A nanobody against a Halomonas DUF995 protein

Let us begin with a glutamate in unusual company. On our target, a DUF995 domain-containing protein from Halomonas, this charged residue sits on a strand among tyrosines, a phenylalanine, a tryptophan and a methionine. We will follow a nanobody against this site as a script makes substitutions in it. Every structure and binding effect here is a computed prediction, and nothing is measured by experiment.

Here is the target: MRVQVSSITGICLAAALSTLSASTFADTDTNDERLSGEEIRELVWGNQVQGEMAGGEAYSEVYLPDGEIVGDGYSGEATIVDDTMCFDYGGEEIDCYGVRRNSEGDIEWIKDDEVAGFGTISDAP

And here is the starting nanobody: QLQLVESGGGLVQAGGSMRLSCAASRNIVNYIMGWHRQAPGKQRELVAKIDGSSTDYADSVKGRFTISRDNTKNTVYLQMNSLKVEDTAVYYCAAWVPRSLYEYWGQGTQVTVSS

The predicted pose of the binder on its target:
């Protein structure tokens, strides 16, 4: 007696559709891996980053080994707090960002689980 | 809290010049300073900004307006030359630090350009 596997033999098709889950997991996880505080320090300190914040504000900053930020006509202090990089330019607010690298090796600045900016890293001049 | 106070607005004939001032209550050396304007029934638009030694201008004012700052007086200026009726607006001083999305604003000063 053959069970009509027409809807249940969709199991073979459903099994093929189920493999979909594994690829979905890989895709969703590639952009979630943020750097640790130690990795941020190793990547950014002693180097230059040039980029643009999500609001369109361009920047070019050198991060000295002691944590000083050197910009064009301004300065600041960079610190690591947990797994974030915090920026203090002497204003009333200190902004902290998570850091992620995209597939091209560029930096993404993350705030509130959103990309807040990006940058290209290079050796300090 | 950083406070910004604009002055120097008023009535001017087309083709004339005017200088706006923005006095800040704190040292502005690390702030990006900007001038925005809002004409009646229009959205507020960035007119000029100064970030360290770098300046940037809206296309509509390039060559006519100049932003500058005097950090010893905690003051930012907007020199407006060759004024047009289209420049009529309330002008606002704004300040922010790099990477910050938070902006400090003045109360605005009216500029009216008459034909």
């Amino acid at each position: 007696m053959r069970v009509q596997v027409s809807s249940i033999t969709g199991i073979c098709l459903a099994a093929a559709l189920s493999t979909l889950s594994a690829s979905t997991f890989a895709d969703t996880d590639t952009n979630d891996e943020r750097l640790s505080g130690e990795e941020i320090r190793e990547l950014v300190w002693g180097n230059q980053v040039q980029g643009e914040m999500a609001g369109g504000e361009a920047y070019s900053e050198v991060y000295l080994p002691d944590g000083e930020i050197v910009g064009d006509g301004y300065s600041g202090e960079a610190t690591i707090v947990d797994d974030t990089m915090c920026f203090d330019y002497g204003g009333e607010e200190i902004d902290c960002y998570g850091v992620r690298r995209n597939s091209e090796g560029d930096i993404e600045w993350i705030k509130d689980d959103e990309v807040a900016g990006f940058g290209t890293i290079s050796d300090a001049p | 809290q950083l406070q910004l106070v604009e002055s120097g607005g008023g009535l001017v004939q087309a083709g004339g010049s005017m200088r706006l001032s923005c006095a800040a209550s704190r040292n502005i050396v690390n702030y990006i300073m900007g001038w925005h304007r809002q004409a009646p029934g229009k959205q507020r638009e960035l007119v000029a900004k100064i970030d360290g030694s770098s300046t940037d201008y809206a296309d509509s004012v390039k060559g006519r307006f100049t932003i500058s700052r005097d950090n010893t007086k905690n003051t930012v200026y907007l020199q407006m030359n060759s004024l047009k009726v289209e420049d009529t607006a309330v002008y606002y001083c704004a300040a922010w630090v790099p990477r910050s999305l938070y902006e400090y604003w003045g109360q605005g000063t009216q500029v009216t350009v008459s034909s």

Numbering runs sequentially along each chain, with no antibody scheme. Our glutamate is target E61, and the nanobody reaches into its pocket with CDR3, the third binding loop. Nearby lie target Y74 and Y89 and an acidic rim of E57, D72, E92, E93 and D95. Each step is made on the best design so far, which we call the reference, and is compared with it.

Step 1. We try P98I in CDR3, where the proline rests against target Y74 and Y89. Computed binding goes down, so the starting design remains the reference. The variant has no reliable pose from which to read contacts. Proline restricts the backbone, and it may hold this loop in a useful shape.

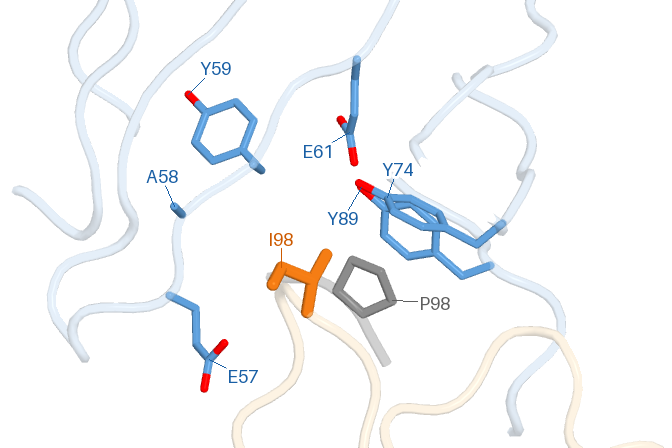
P98I is shown near target Y59, Y74 and Y89, with the old side chain gray, the new one orange and target residues blue. In every panel, a dashed line is a polar contact in that particular model; a bond that most other predictions lack is treated as absent in the text.

Step 2. Now P98N comes with R99Y. Next to that proline, binder R99 lies against target M53, Y59, F87, Y89, Y97 and W109. It forms a salt bridge with E61 and hydrogen bonds with Y63 and Y89, while its backbone bonds to target Y97. The pair ranks lower and is dropped. Its placement is uncertain, and we cannot divide the blame between the substitutions.

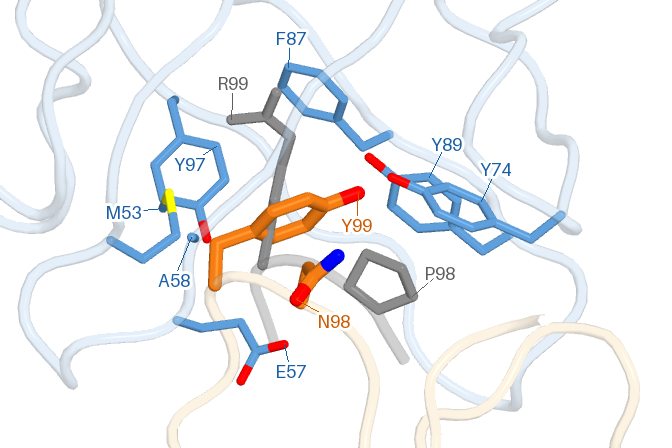
P98N and R99Y are laid onto the earlier design's pose, beside target Y74, F87, Y89 and Y97.

Step 3. We combine Y31H in CDR1 with K49R in CDR2. The tyrosine grazes target G91 and E92, and the lysine makes a salt bridge with target E57. The combination is predicted to be damaging, and we keep neither. Arginine preserves the positive charge, but without a dependable pose we cannot tell what is lost.

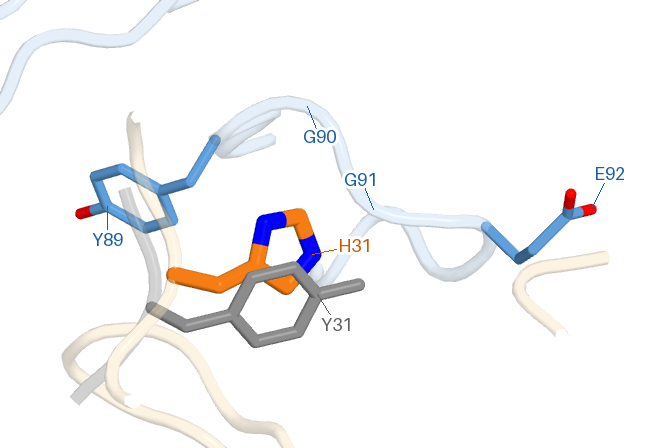
Y31H appears beside target Y89, G90, G91 and E92.

Step 4. P98A puts a small side chain where the CDR3 proline meets target Y74 and Y89. This ranks lower, with no settled placement, and proline stays. Since alanine and the larger isoleucine both lose, the ring's shape or rigidity probably matters more than size.

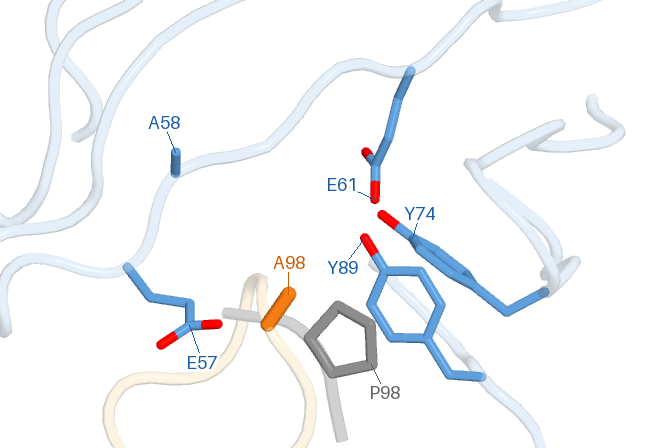
P98A is drawn with target E57, Y74 and Y89.

Step 5. R99L replaces the CDR3 arginine, which fills the aromatic pocket and pairs with target E61, with a plain hydrocarbon. Computed binding goes down, and we keep arginine. No trustworthy pose emerges. Leucine cannot make the arginine's polar side-chain bonds, and this particular reference may depend on them.

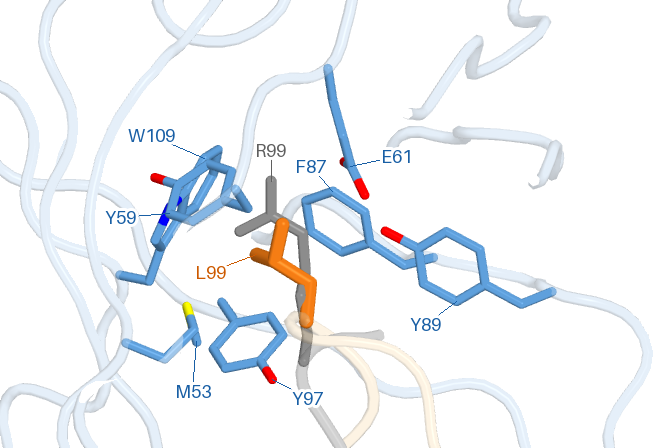
R99L is shown among target M53, Y59, E61, F87 and W109.

Step 6. R99F exchanges the same arginine, with its bonds to target E61, Y63 and Y89, for an aromatic ring. The variant ranks lower and is set aside. It cannot be placed with confidence, but the result suggests that matching aromatic walls with an aromatic side chain is not enough.

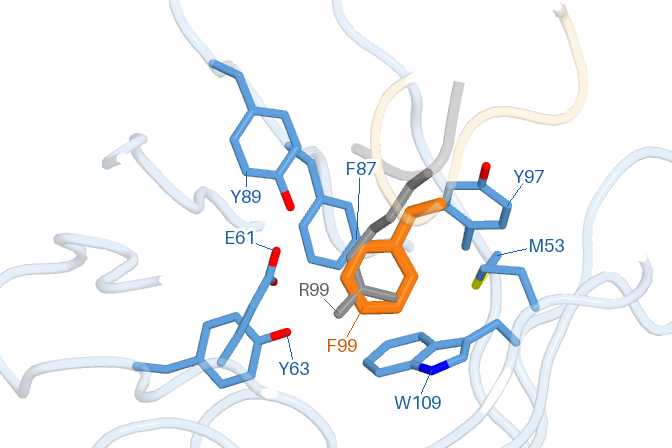
R99F is shown among target E61, Y63, F87, Y89 and W109.

Step 7. V97L and Y102N arrive together in CDR3. The valine leans on target Y89, while the tyrosine has no consistent partner. Computed binding goes up, and this becomes the reference. Binder L97 still meets Y89, binder N102 brushes target D95, and binder S100 gains a hydrogen bond to D95. Binder R99 now packs against target E61, though it loses its hydrogen bond to target Y89 and its packing with target Y97. The loop seems to settle differently, but neither substitution can take the credit alone.

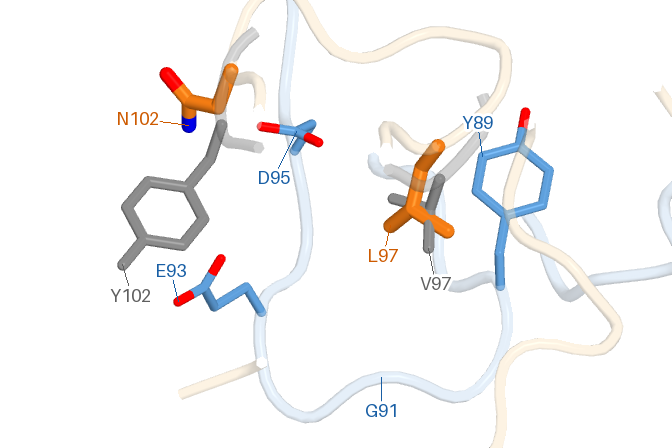
V97L and Y102N appear with target Y89, G91, E93 and D95.

Step 8. We turn to N30E in CDR1. The asparagine lies against target Y74 and Y89 and hydrogen-bonds to the backbone of S75 and Y89. The substitution is predicted to be severely damaging, and we discard it. The pose is unresolved, so we reason from chemistry: glutamate is longer, cannot donate hydrogen bonds as an amide does, and brings negative charge toward an acidic surface. Any of these could contribute.

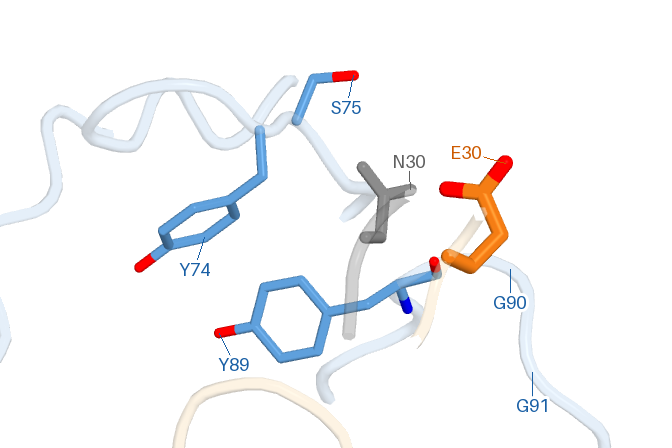
N30E is drawn beside target Y74, S75 and Y89.

Step 9. L101V shortens a CDR3 side chain that touches target A116. It ranks lower, so leucine stays. Valine makes no lasting contact with the target, probably because it lacks the reach.

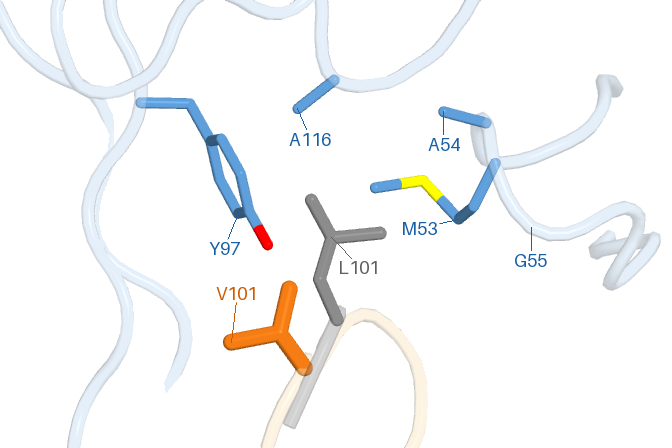
L101V is shown near target M53, Y97 and A116.

Step 10. L97I swaps the CDR3 leucine that rests on target Y89 for its isomer. Computed binding goes down sharply, and the reference stands. We have no reliable geometry for the variant. Isoleucine, like the original valine, branches right next to the backbone, which may suit this part of the loop poorly.

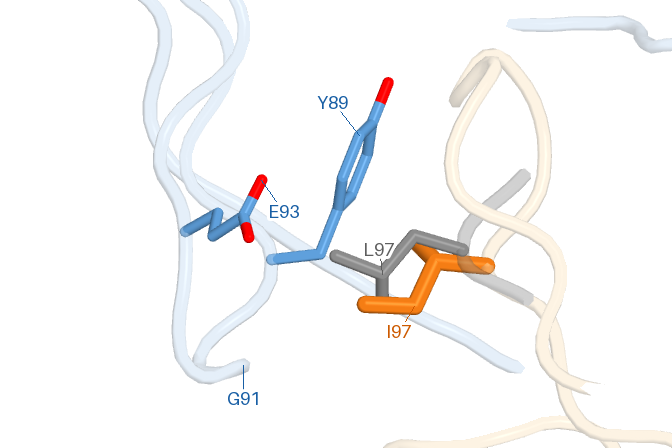
L97I appears beside target Y89, G91 and E93.

Step 11. With R99P we return to the CDR3 arginine, which occupies the pocket, bonds to target E61 and Y63, and holds target Y97 through its backbone. The variant ranks far lower and is dropped. No clear pose is found. Proline probably leaves much of the pocket empty, and it both constrains the loop and removes a backbone hydrogen-bond donor.

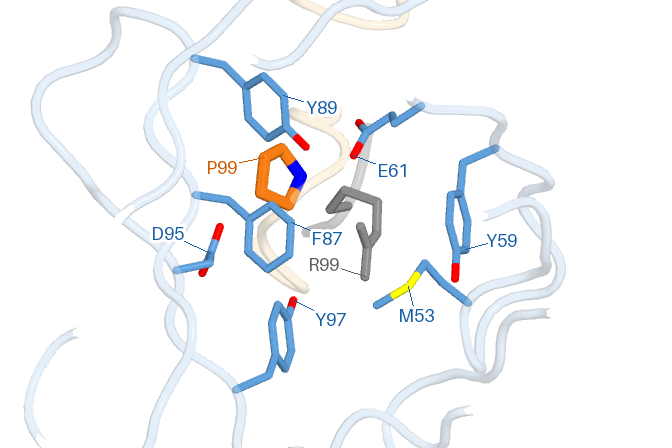
R99P is laid onto the earlier design's pose, among target Y59, E61, F87 and Y97.

Step 12. L101Y places an aromatic ring where the CDR3 leucine meets target A116. This is predicted to be damaging, and leucine again stays. Tyrosine keeps the A116 contact and also reaches target K111, so the contacts do not explain the loss.

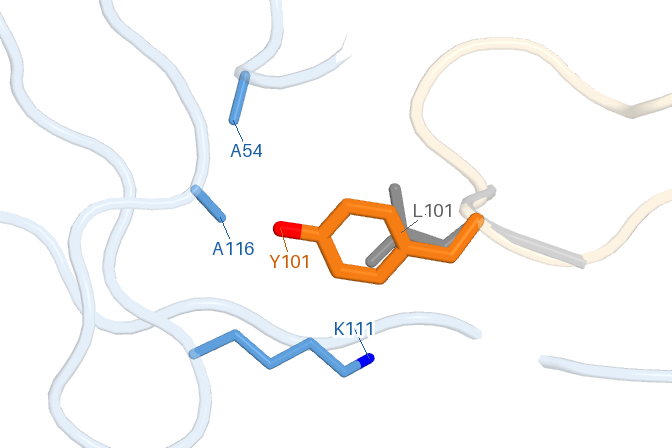
L101Y is shown with target A54, K111 and A116, with the old binder laid onto the new pose.

Step 13. D51S changes a CDR2 aspartate that only skims target D72 and Y74. Computed binding goes up by a large margin, and we have a new reference. Serine skims the same residues, so the likely explanation is charge. The aspartate sits near target D72, and in the starting model it is also close to target E57. A neutral side chain would relieve that repulsion without needing any new contact.

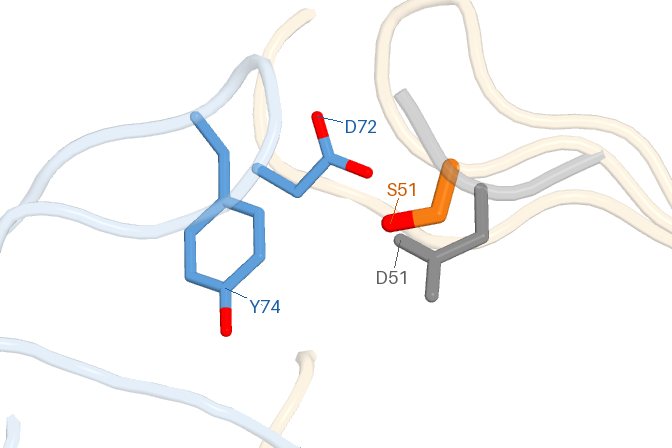
D51S is drawn beside target D72 and Y74.

Step 14. We pair N30S with Y31F in CDR1. The asparagine contacts target Y74 and Y89 and bonds to the backbone of S75 and Y89, while the tyrosine now rests on target G91. The pair ranks far lower and is discarded. Serine keeps its hold on Y89 but loses Y74 and S75, phenylalanine has no stable contact, and binder S100 loses a hydrogen bond to target E93. These losses plausibly add up, though we cannot separate the two substitutions.

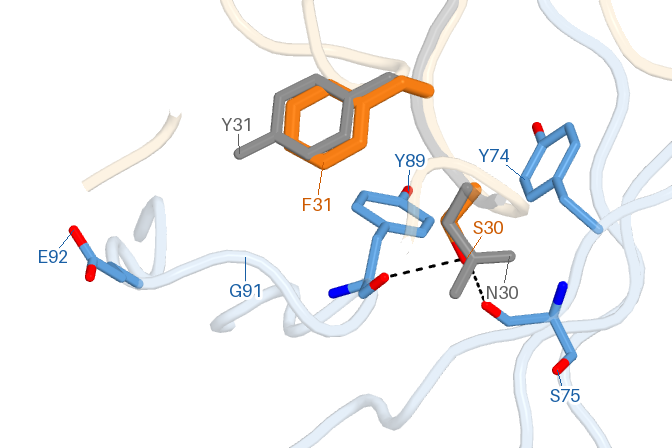
N30S and Y31F appear with target Y74, S75, Y89 and G91.

Step 15. R99L is applied to the current reference, whose CDR3 arginine still fills the pocket and bonds to target E61 and Y63. It is predicted to be advantageous, and we carry it forward. Leucine gives up those polar bonds, but nestles against target M53, Y59, F87, Y89, Y97 and W109 and keeps the backbone bond to Y97. Elsewhere, binder S51 bonds to the backbone of target D72, binder W96 bonds to target E57, and binder L97 reaches target Y74. Binder N30 and P98 lose their packing with target Y89, as does binder I32 with target E57. Recall that this very substitution loses in step 5. The difference is that V97L, Y102N and D51S are now present, and they may steady the interface enough for a snug hydrophobic fit to outweigh the salt bridge.

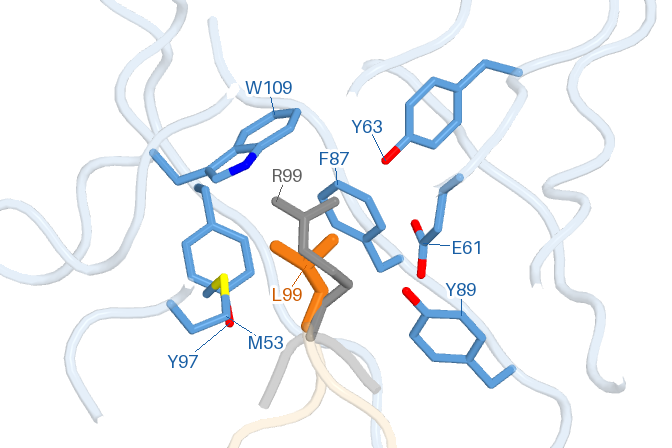
R99L is shown among target M53, E61, Y63, F87 and W109.

Step 16. L99K puts a positive charge in place of the CDR3 leucine, which lies against the pocket's methionine and aromatic rings. Computed binding goes down, and we keep leucine. Lysine restores the bonds to target E61 and Y63 but loses packing with target Y97. Neighbouring contacts shift in both directions, with binder L97 leaving target Y74 and binder P98 trading target Y59 for Y89. The salt bridge may not repay the cost of burying a charge.

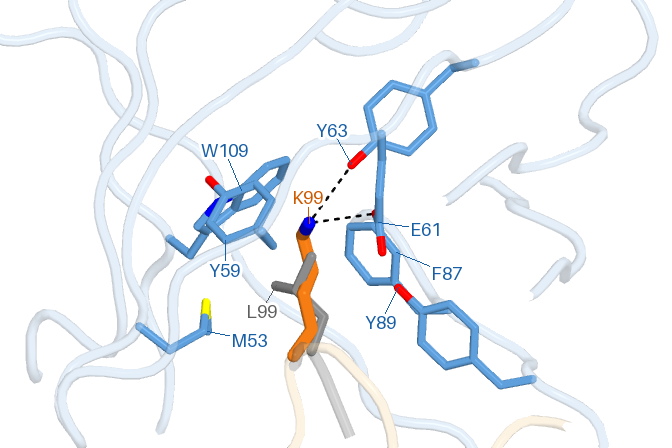
L99K is drawn among target Y59, E61, Y63, F87 and W109.

Step 17. P98M and L99W enlarge adjacent CDR3 residues. The proline now touches target E57, Y59 and Y74, and the leucine occupies the pocket. The variant ranks far lower, leaving the reference unchanged. Tryptophan contacts the pocket walls and hydrogen-bonds to target E61 and Y89, and binder S53 gains a bond to target D72. Yet binder M98 and L97 are out of contact with target Y74, and the hydrogen bonds from binder S51 and W96 disappear. Extra bulk, the missing proline or both may unseat the surrounding interface.

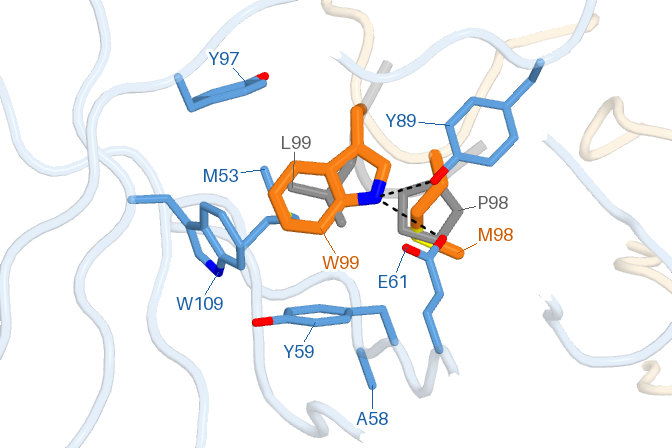
P98M and L99W appear among target M53, Y59, E61, Y89 and W109.

The best design is therefore the one from step 15, carrying D51S, V97L, R99L and Y102N. It ranks far higher than the start in predicted binding, and its interface is modelled with confidence.

Here is its sequence: QLQLVESGGGLVQAGGSMRLSCAASRNIVNYIMGWHRQAPGKQRELVAKISGSSTDYADSVKGRFTISRDNTKNTVYLQMNSLKVEDTAVYYCAAWLPLSLNEYWGQGTQVTVSS

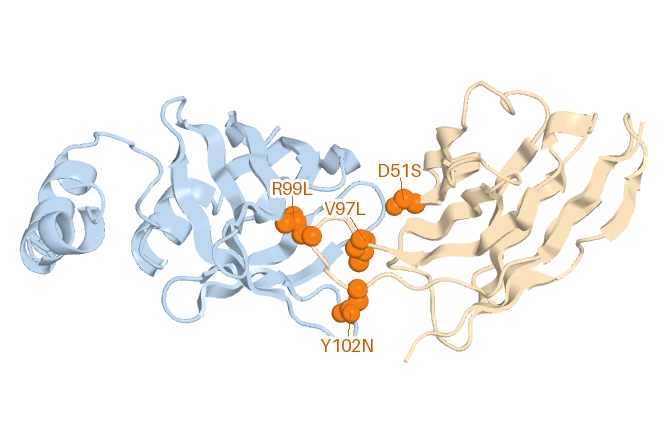
The whole final complex is shown with the target pale blue, the binder pale orange and the side chains that differ from the start as orange spheres.

So what does this target want? The predictions favor a compact hydrophobic stretch in CDR3. Binder L97 lies on target Y74 and Y89, binder P98 meets target E57, Y59 and Y74, and binder L99 fills the aromatic pocket while its backbone bonds to target Y97. The preference at position 99 depends on context: arginine does better in the starting design, and leucine once the other three substitutions are present.

Around that core, the predictions favor asparagine at binder position 30 to bond with the target backbone, leucine at 101, and a small neutral residue, serine, at 51. Binder W96 and N102 also meet the acidic rim, though neither is tested alone. The predictions argue against acidic side chains at binder positions 30 and 51, isoleucine at 97, replacing the proline at 98, and proline at 99. Every variant with an aromatic ring at 99 also ranks lower, although only phenylalanine is tried by itself.